User: A phenylalanine sits where a helix gives way to three glycines in this site on a bacterial carboxymuconolactone decarboxylase. How does a nanobody engage it?

The target sequence: MAIAGTQAARRKPMAENDELRDKALEVMVQLFGGGVKGEAMPARELAPEFFELASTFCFGGFWARPGLDLRSRSLCTVAQLAALGRSDELKIHLQGALNLGVSREELLEVLMQTSQYTGIPAAVAALNAAAEVLAPA

The starting nanobody: QVQLVESGGGLVQPGGSLRLSCAASGFTLGEYDMYWVRQAPGKGPEWLSHMGAFFDTTKYTDSVKGRFTISRDNAKNTLYLQMNSLKPDDTAVYYCVALTPGKRRKYYWGQGTQVTVSS

Structure prediction before any mutation:
């Protein structure tokens, strides 16, 4: 480890300090650290500032709140995305849940349970999307 | 252990181009805020460019905007600075800098690579 510029370390970097962004990054490392299968979204490359703002708002504003732990928030998010038919986002968050230590079996239970109020076709679509992420290694 | 190793510096004529590389080990580069910083002899450090953690957002100081481009290759865990239309005033040691995500704000610096722009 090399620490060369002590004076440079005390100057404000180009990116400003932002408490909300810091909270978001702490959440994102836990969900997406080490790479996430299904994380690629071409629209993110097209509009990176939008995705940074949206991610900061979502993860810093809500996921980081202390009233519910990350694991529970992840299960809720998976259920919501499955119910809404958001397959790309669902794949990203299925991997995020695995990164938090949620088991494949638990995620399958969440997806199947969505059928109660979203209907069987929606649950099947979610399970089909999940096959790309939850396949055995 | 976090390590950053810059390369690609050297002697170049005014108007020339260089591409600097920063190979990262011990961490996933895309999860950190990454910067290029230069320090010319007798001057304070100048923070040139930023690539946002988890995002392809980029920012540049006015002195290099339009001439320099920061980029990241996540598969190679490497940060780049493409430098075009180089001027003698660009002569400096160039550093790659990583900032830990979240509230624990620790800066890690590479060893630096010398860029010299002269006839």
């Amino acid at each position: 480890m090399a620490i060369a510029g002590t004076q440079a370390a005390r100057r404000k970097p180009m990116a400003e300090n932002d408490e909300l962004r810091d909270k978001a990054l702490e959440v994102m490392v836990q969900l997406f650290g080490g790479g996430v299968k299904g994380e690629a979204m071409p629209a993110r490359e097209l509009a990176p500032e939008f995705f940074e703002l949206a991610s900061t708002f979502c993860f810093g504003g809500f996921w980081a709140r202390p009233g519910l732990d990350l694991r529970s928030r992840s299960l809720c998010t998976v259920a919501q995305l499955a119910a809404l038919g958001r397959s790309d986002e669902l794949k990203i968050h299925l991997q995020g849940a695995l990164n938090l230590g949620v088991s494949r079996e638990e995620l399958l239970e969440v997806l199947m349970q969505t059928s109660q109020y979203t209907g069987i076709p929606a649950a099947v679509a979610a399970l089909n999307a999940a096959a790309e992420v939850l396949a055995p290694a | 252990q976090v390590q950053l190793v810059e390369s690609g510096g050297g002697l170049v004529q005014p108007g020339g181009s260089l591409r600097l590389s920063c190979a990262a080990s011990g961490f996933t580069l895309g999860e950190y805020d990454m910067y290029w910083v230069r320090q010319a002899p007798g001057k304070g450090p100048e923070w040139l460019s930023h690539m946002g953690a988890f995002f392809d957002t980029t920012k540049y100081t006015d002195s290099v905007k339009g001439r320099f481009t920061i980029s990241r290759d996540n598969a190679k865990n490497t940060l780049y600075l493409q430098m075009n239309s180089l001027k003698p005033d660009d002569t400096a040691v160039y550093y790659c800098v990583a900032l830990t995500p979240g509230k624990r704000r620790k800066y890690y610096w590479g060893q630096g690579t010398q860029v010299t722009v002269s006839s």

Model: That is target F32, which binder F54 in CDR2 contacts, while CDR1 and CDR3 pair with charged residues. Numbering is sequential along each chain, not an antibody scheme. All structures and binding changes here are predictions, not measurements. Each candidate is compared with the template, the best design so far.

User: What does K59I/K103E do? Binder K59 in CDR2 grazes target M14, and the backbone of K103 in CDR3 hydrogen-bonds to target E26.

Model: It ranks far lower, with no reliable placement. Glutamate may be repelled by target E26, though either edit could be responsible.

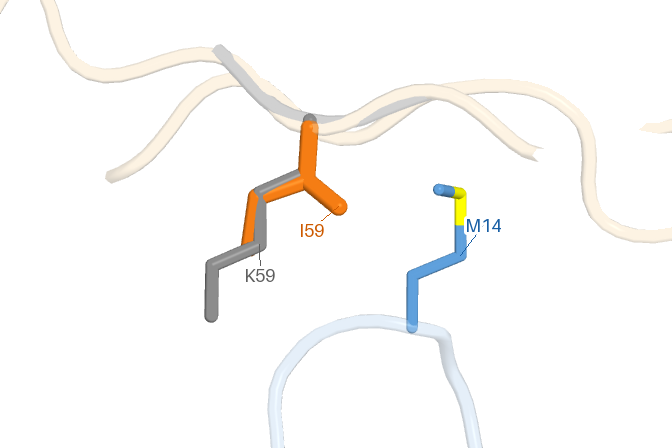
K59I near target M14, overlaid on the earlier pose, with the old side chain gray, the new one orange and target residues blue. These views use one predicted model apiece and draw its polar contacts as dashes; the text goes by what most predictions agree on, which may be fewer bonds.

User: And F54V/R105H? Binder F54 lies against target L25, M28, V29 and F32; R105 in CDR3 hydrogen-bonds to target N17 and salt-bridges D22.

Model: Predicted binding is much weaker, and the complex is uncertain. Valine probably underfills the hydrophobic patch, while histidine is mostly uncharged.

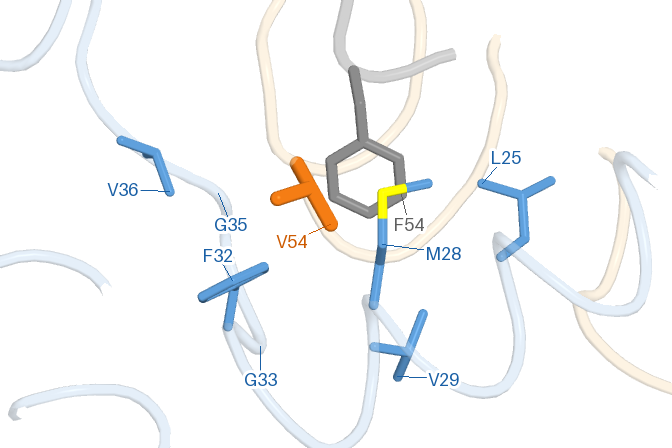
F54V with target L25, M28, V29 and F32.

User: How about F55E/Y107K? Binder F55 in CDR2 contacts target M28, F51, E52 and S55; Y107 in CDR3 brushes target A9.

Model: This candidate ranks far lower and has no dependable pose. Replacing a packed ring with an acid beside target E52 is a plausible cause.

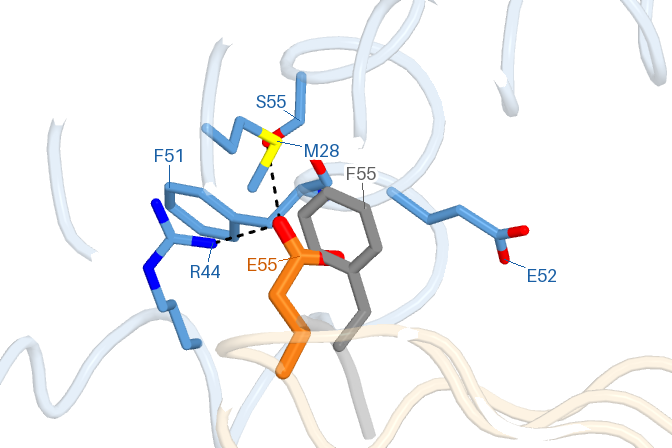
F55E with target M28, F51, E52 and S55.

User: T57W/K103V? Binder T57 in CDR2 nestles against target P48, E49 and E52, hydrogen-bonding to E52. K103 has its backbone bond to target E26.

Model: It is predicted to bind far more weakly, with no clear docking. Tryptophan may crowd threonine's niche, although the lysine is lost too.

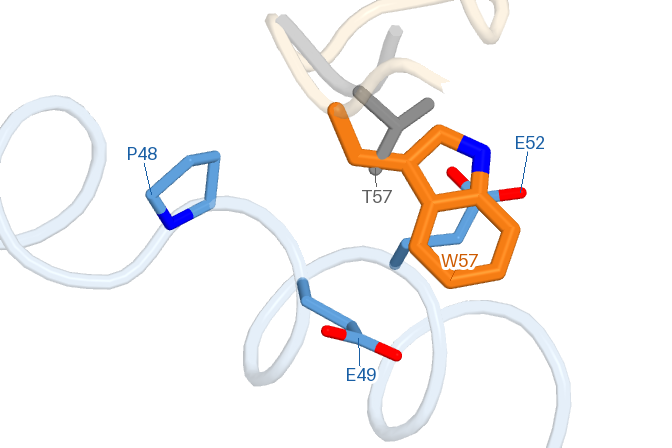
T57W with target P48, E49 and E52.

User: What about D33E/L99E? Binder D33 in CDR1 salt-bridges target R21, while L99 in CDR3 makes no lasting contact.

Model: The pair ranks higher and becomes the template. E33 keeps the R21 bridge and E99 adds one to target K12, a likely source of the gain, though neither edit is tested alone. Binder K103 now also touches target D22, A53 loses target L25, and framework R72 nears the like-charged target R44.

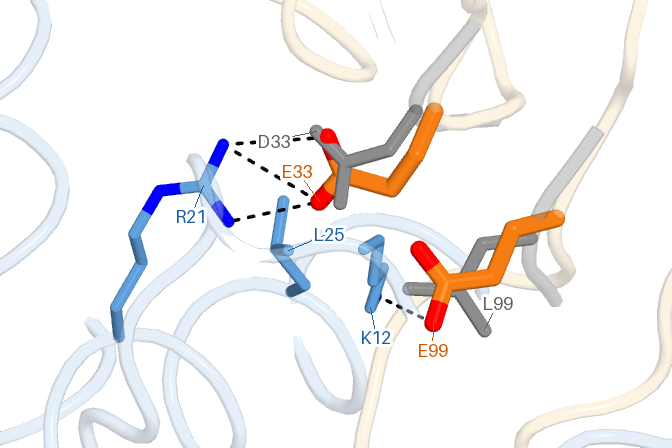
D33E/L99E with target K12, R21 and L25.

User: Then F54T/E99D? Binder F54 now covers target M28, V29 and F32, with a backbone bond to R44; E99 pairs with target K12.

Model: It ranks far lower, without a trustworthy pose. Threonine, like valine, may cover too little, and the shorter aspartate may miss K12.

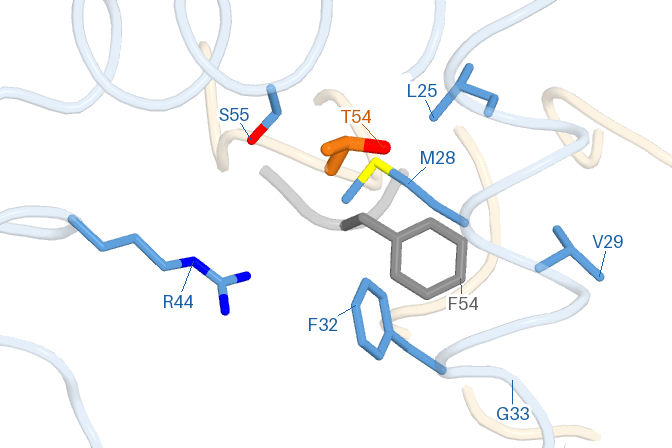
F54T with target M28, V29, F32 and R44, overlaid on the earlier pose.

User: E33D/F55N? Binder E33 bridges to target R21, and F55 touches target L25, M28, F51, E52 and S55.

Model: Much weaker binding is predicted, and the placement is unresolved. Aspartate reached R21 in the starting design, so losing the ring is the likelier problem.

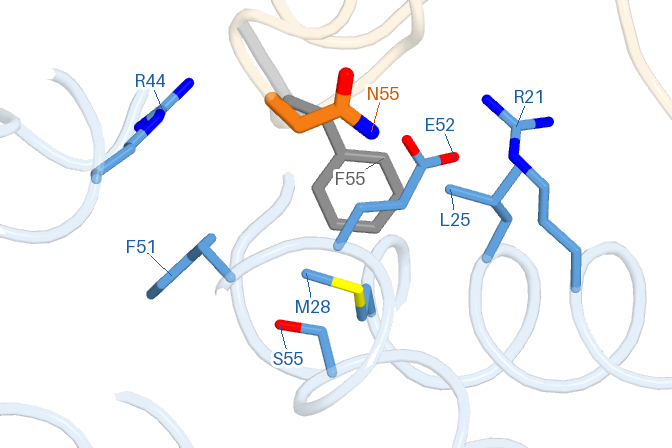
F55N with target L25, M28, F51, E52 and S55, overlaid on the earlier pose.

User: What of E33D/T57G/K103H? Those binder residues meet, respectively, target R21, the P48, E49 and E52 niche, and D22 and E26.

Model: The trio ranks far lower, with no convincing complex. Glycine cannot supply threonine's hydroxyl, and histidine gives up most of the charge near two acids; both may matter.

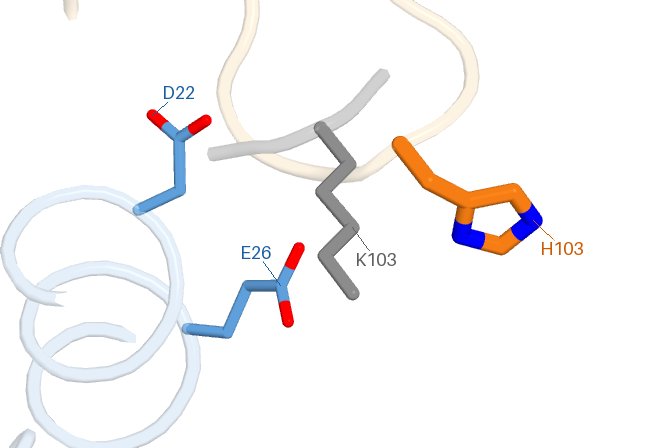
K103H with target D22 and E26, overlaid on the earlier pose.

User: And T57E/P101I? Binder T57 bonds to target E52, and P101 in CDR3 rests on target L25 and V29.

Model: It is predicted to bind much more weakly and finds no settled position. Glutamate would face target E49 and E52, while removing proline could loosen the loop.

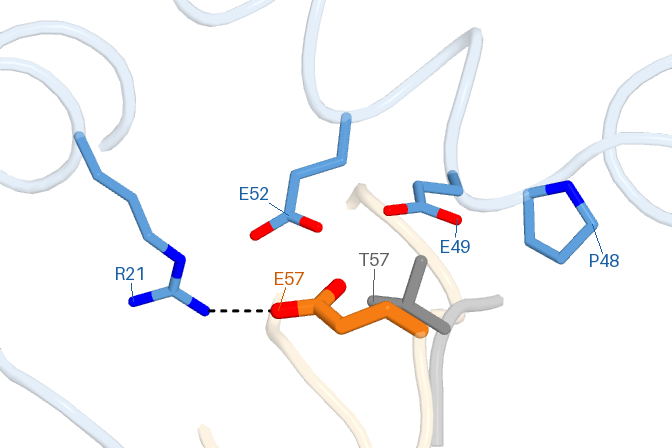
T57E with target P48, E49 and E52.

User: Y35L/T57V? Binder Y35 in CDR1 now leans on and hydrogen-bonds to target K12; T57 occupies its usual niche.

Model: This ranks far lower, its pose uncertain. Valine matches threonine's shape, but both edits remove a hydroxyl, so lost hydrogen bonds may explain it.

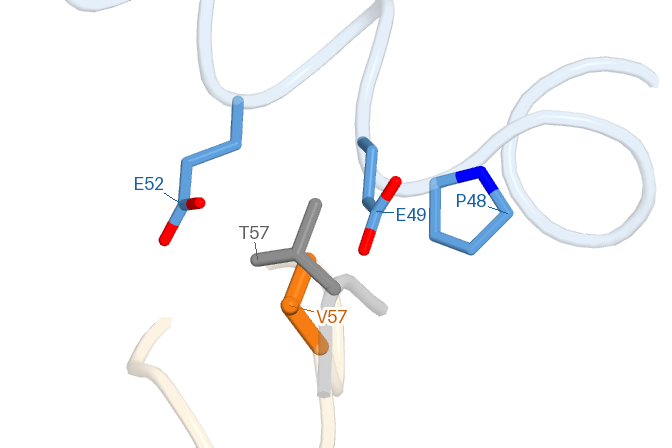
T57V with target P48, E49 and E52.

User: How does Y35I/G52V/Y108H fare? Binder Y35 holds target K12, G52 in CDR2 skims target R21, and Y108 in CDR3 has no regular contact.

Model: Predicted binding is far weaker, with no credible arrangement. The tyrosine's bond is again removed, and valine may not fit where glycine does.

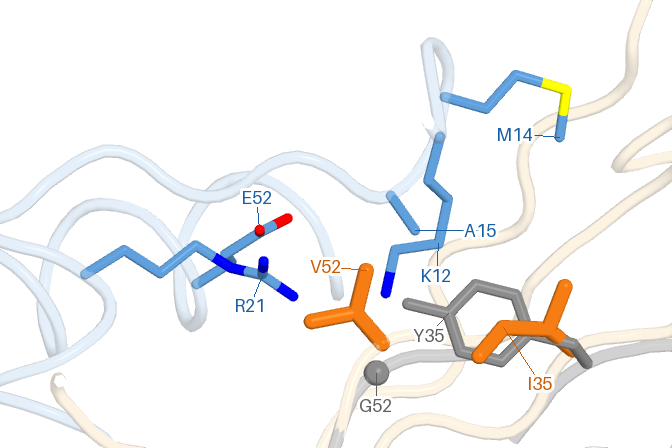
Y35I/G52V with target K12, M14, A15, R21 and E52.

User: Y32F/R105K? Binder Y32 in CDR1 has no stable contact; R105 salt-bridges target D22 but sits near the positive K12.

Model: It ranks about level, so the template stays. Binder F32 is likewise unengaged, and K105 keeps the D22 bridge, suggesting either positive residue serves. Binder W47 loses target P13, and F55 loses target F51.

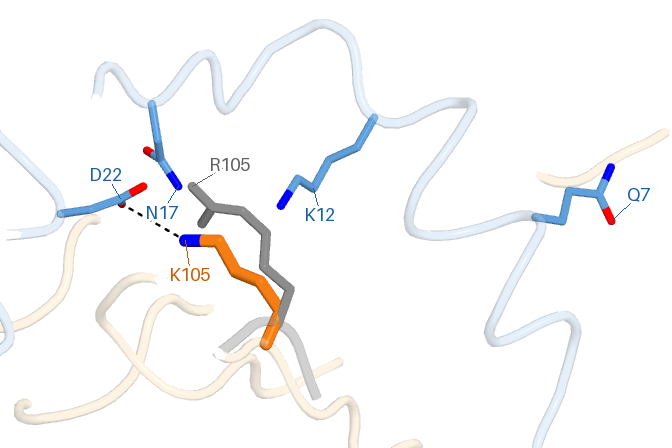
R105K with target K12, N17 and D22.

User: What about D56M/K103R? Binder D56 in CDR2 now salt-bridges target R44; K103 touches target D22 and bonds to E26 through its backbone.

Model: Tighter binding is predicted, making this the template. M56 lies along target R44 and E45, while R103 keeps lysine's contacts. Methionine may suit these mixed charges better than an acid, but arginine could contribute too. Binder W47 gains target A9, and F55 loses target L25.

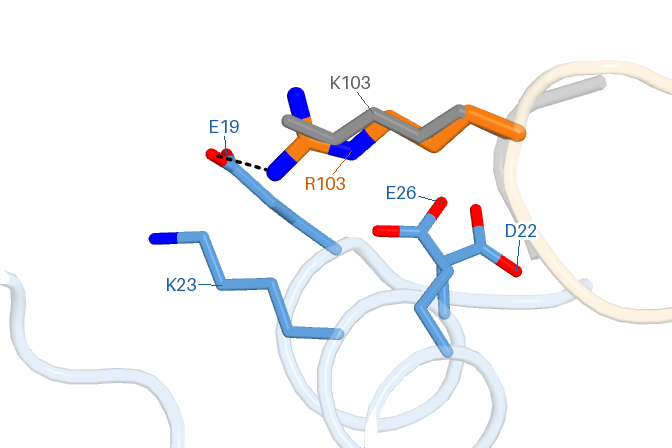
K103R with target E19, D22, K23 and E26.

User: And T28Y/K59R/Y107N? Binder T28 in CDR1 has no consistent contact, K59 rests on target M14, and Y107 on target A9 and K12.

Model: It ranks higher, and all three edits carry forward. Y28 lies against target G34 and G35, whose lack of side chains leaves room for a ring. R59 still touches target M14, bonds to its backbone and salt-bridges E52. N107 disengages, and binder W47 loses target K12. The added contacts plausibly outweigh those losses.

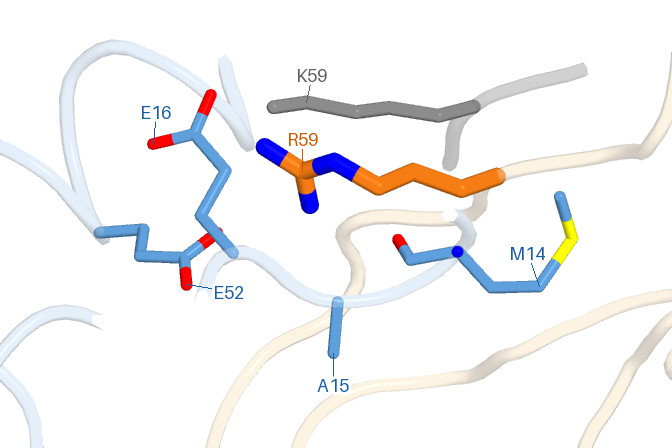
K59R with target M14, A15, E16 and E52.

User: A53V/T57K? Binder A53 in CDR2 lightly touches target R21 and L25; T57 still bonds to target E52.

Model: The candidate ranks far lower and cannot be placed reliably. Lysine complements the nearby acids, so fit may matter more than charge, unless valine is the obstacle.

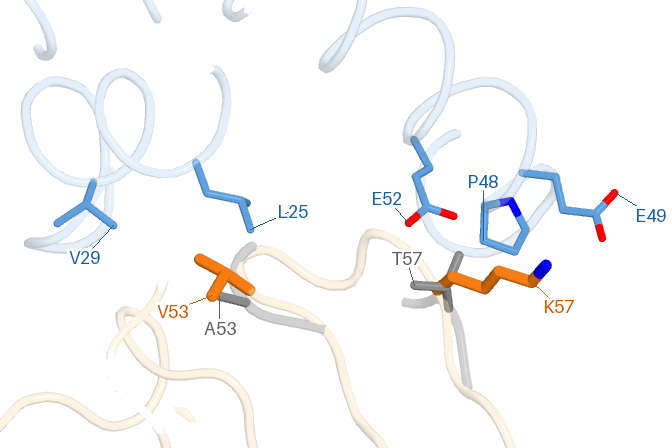
A53V/T57K with target L25, V29, P48, E49 and E52.

User: R59N/R105K? Binder R59 engages target M14 and E52, and R105 pairs with target D22 near K12.

Model: Predicted binding is essentially unchanged, and the template stands. N59 touches target P13 instead, and K105 retains D22. Binder Y35 and W47 pick up target K12, and H50 gains P13, perhaps compensating. R59's bridge thus looks dispensable.

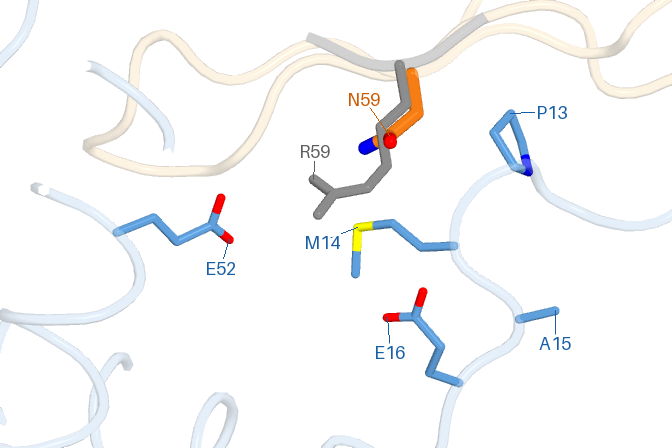
R59N with target P13, M14, A15, E16 and E52.

User: F55Y/T57F? Binder F55 sits against target M28, F51, E52 and S55, and T57 against P48, E49 and E52.

Model: It ranks far lower, with no well-defined pose. Phenylalanine at 57 adds bulk and removes the hydroxyl, so tyrosine at 55 cannot be judged separately.

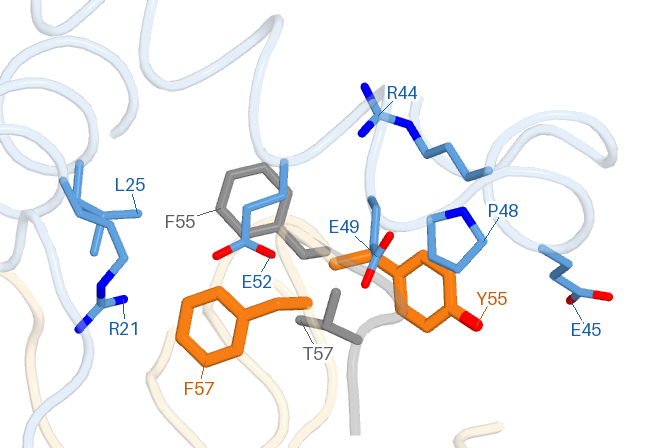
F55Y/T57F with target R44, E45, P48, E49 and E52.

User: Which design leads overall, and what does this target want?

Model: The template carrying T28Y/D33E/D56M/K59R/L99E/K103R/Y107N ranks far higher than the start, with a confidently modelled interface.

Its sequence: QVQLVESGGGLVQPGGSLRLSCAASGFYLGEYEMYWVRQAPGKGPEWLSHMGAFFMTTRYTDSVKGRFTISRDNAKNTLYLQMNSLKPDDTAVYYCVAETPGRRRKNYWGQGTQVTVSS

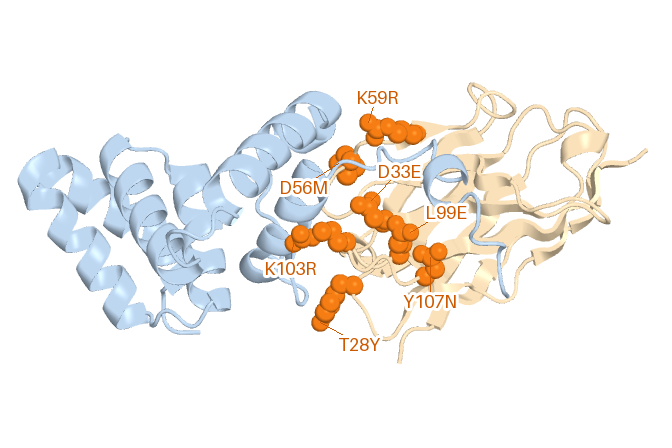
The final complex, with the target pale blue, the binder pale orange and changed side chains as orange spheres.

The predictions favor a CDR2 core of two phenylalanines and a threonine: F54 on target M28, V29 and F32, F55 on target M28 and F51, and T57 hydrogen-bonded to target E52. Every candidate altering these ranks far lower, though always with other edits present.

Around that core, they favor complementary charges: binder E33 and E99 for target R21 and K12, and positive residues at 103 and 105 for target E26 and D22. The leading design also puts methionine at 56 along target R44 and E45, tyrosine at 28 against the glycine loop, and proline at 101 on target L25 and V29. Position 59 accepts arginine or asparagine.

They argue against small or polar replacements for the two rings, aliphatic residues in place of binder Y35, and acids facing the target's acidic patches.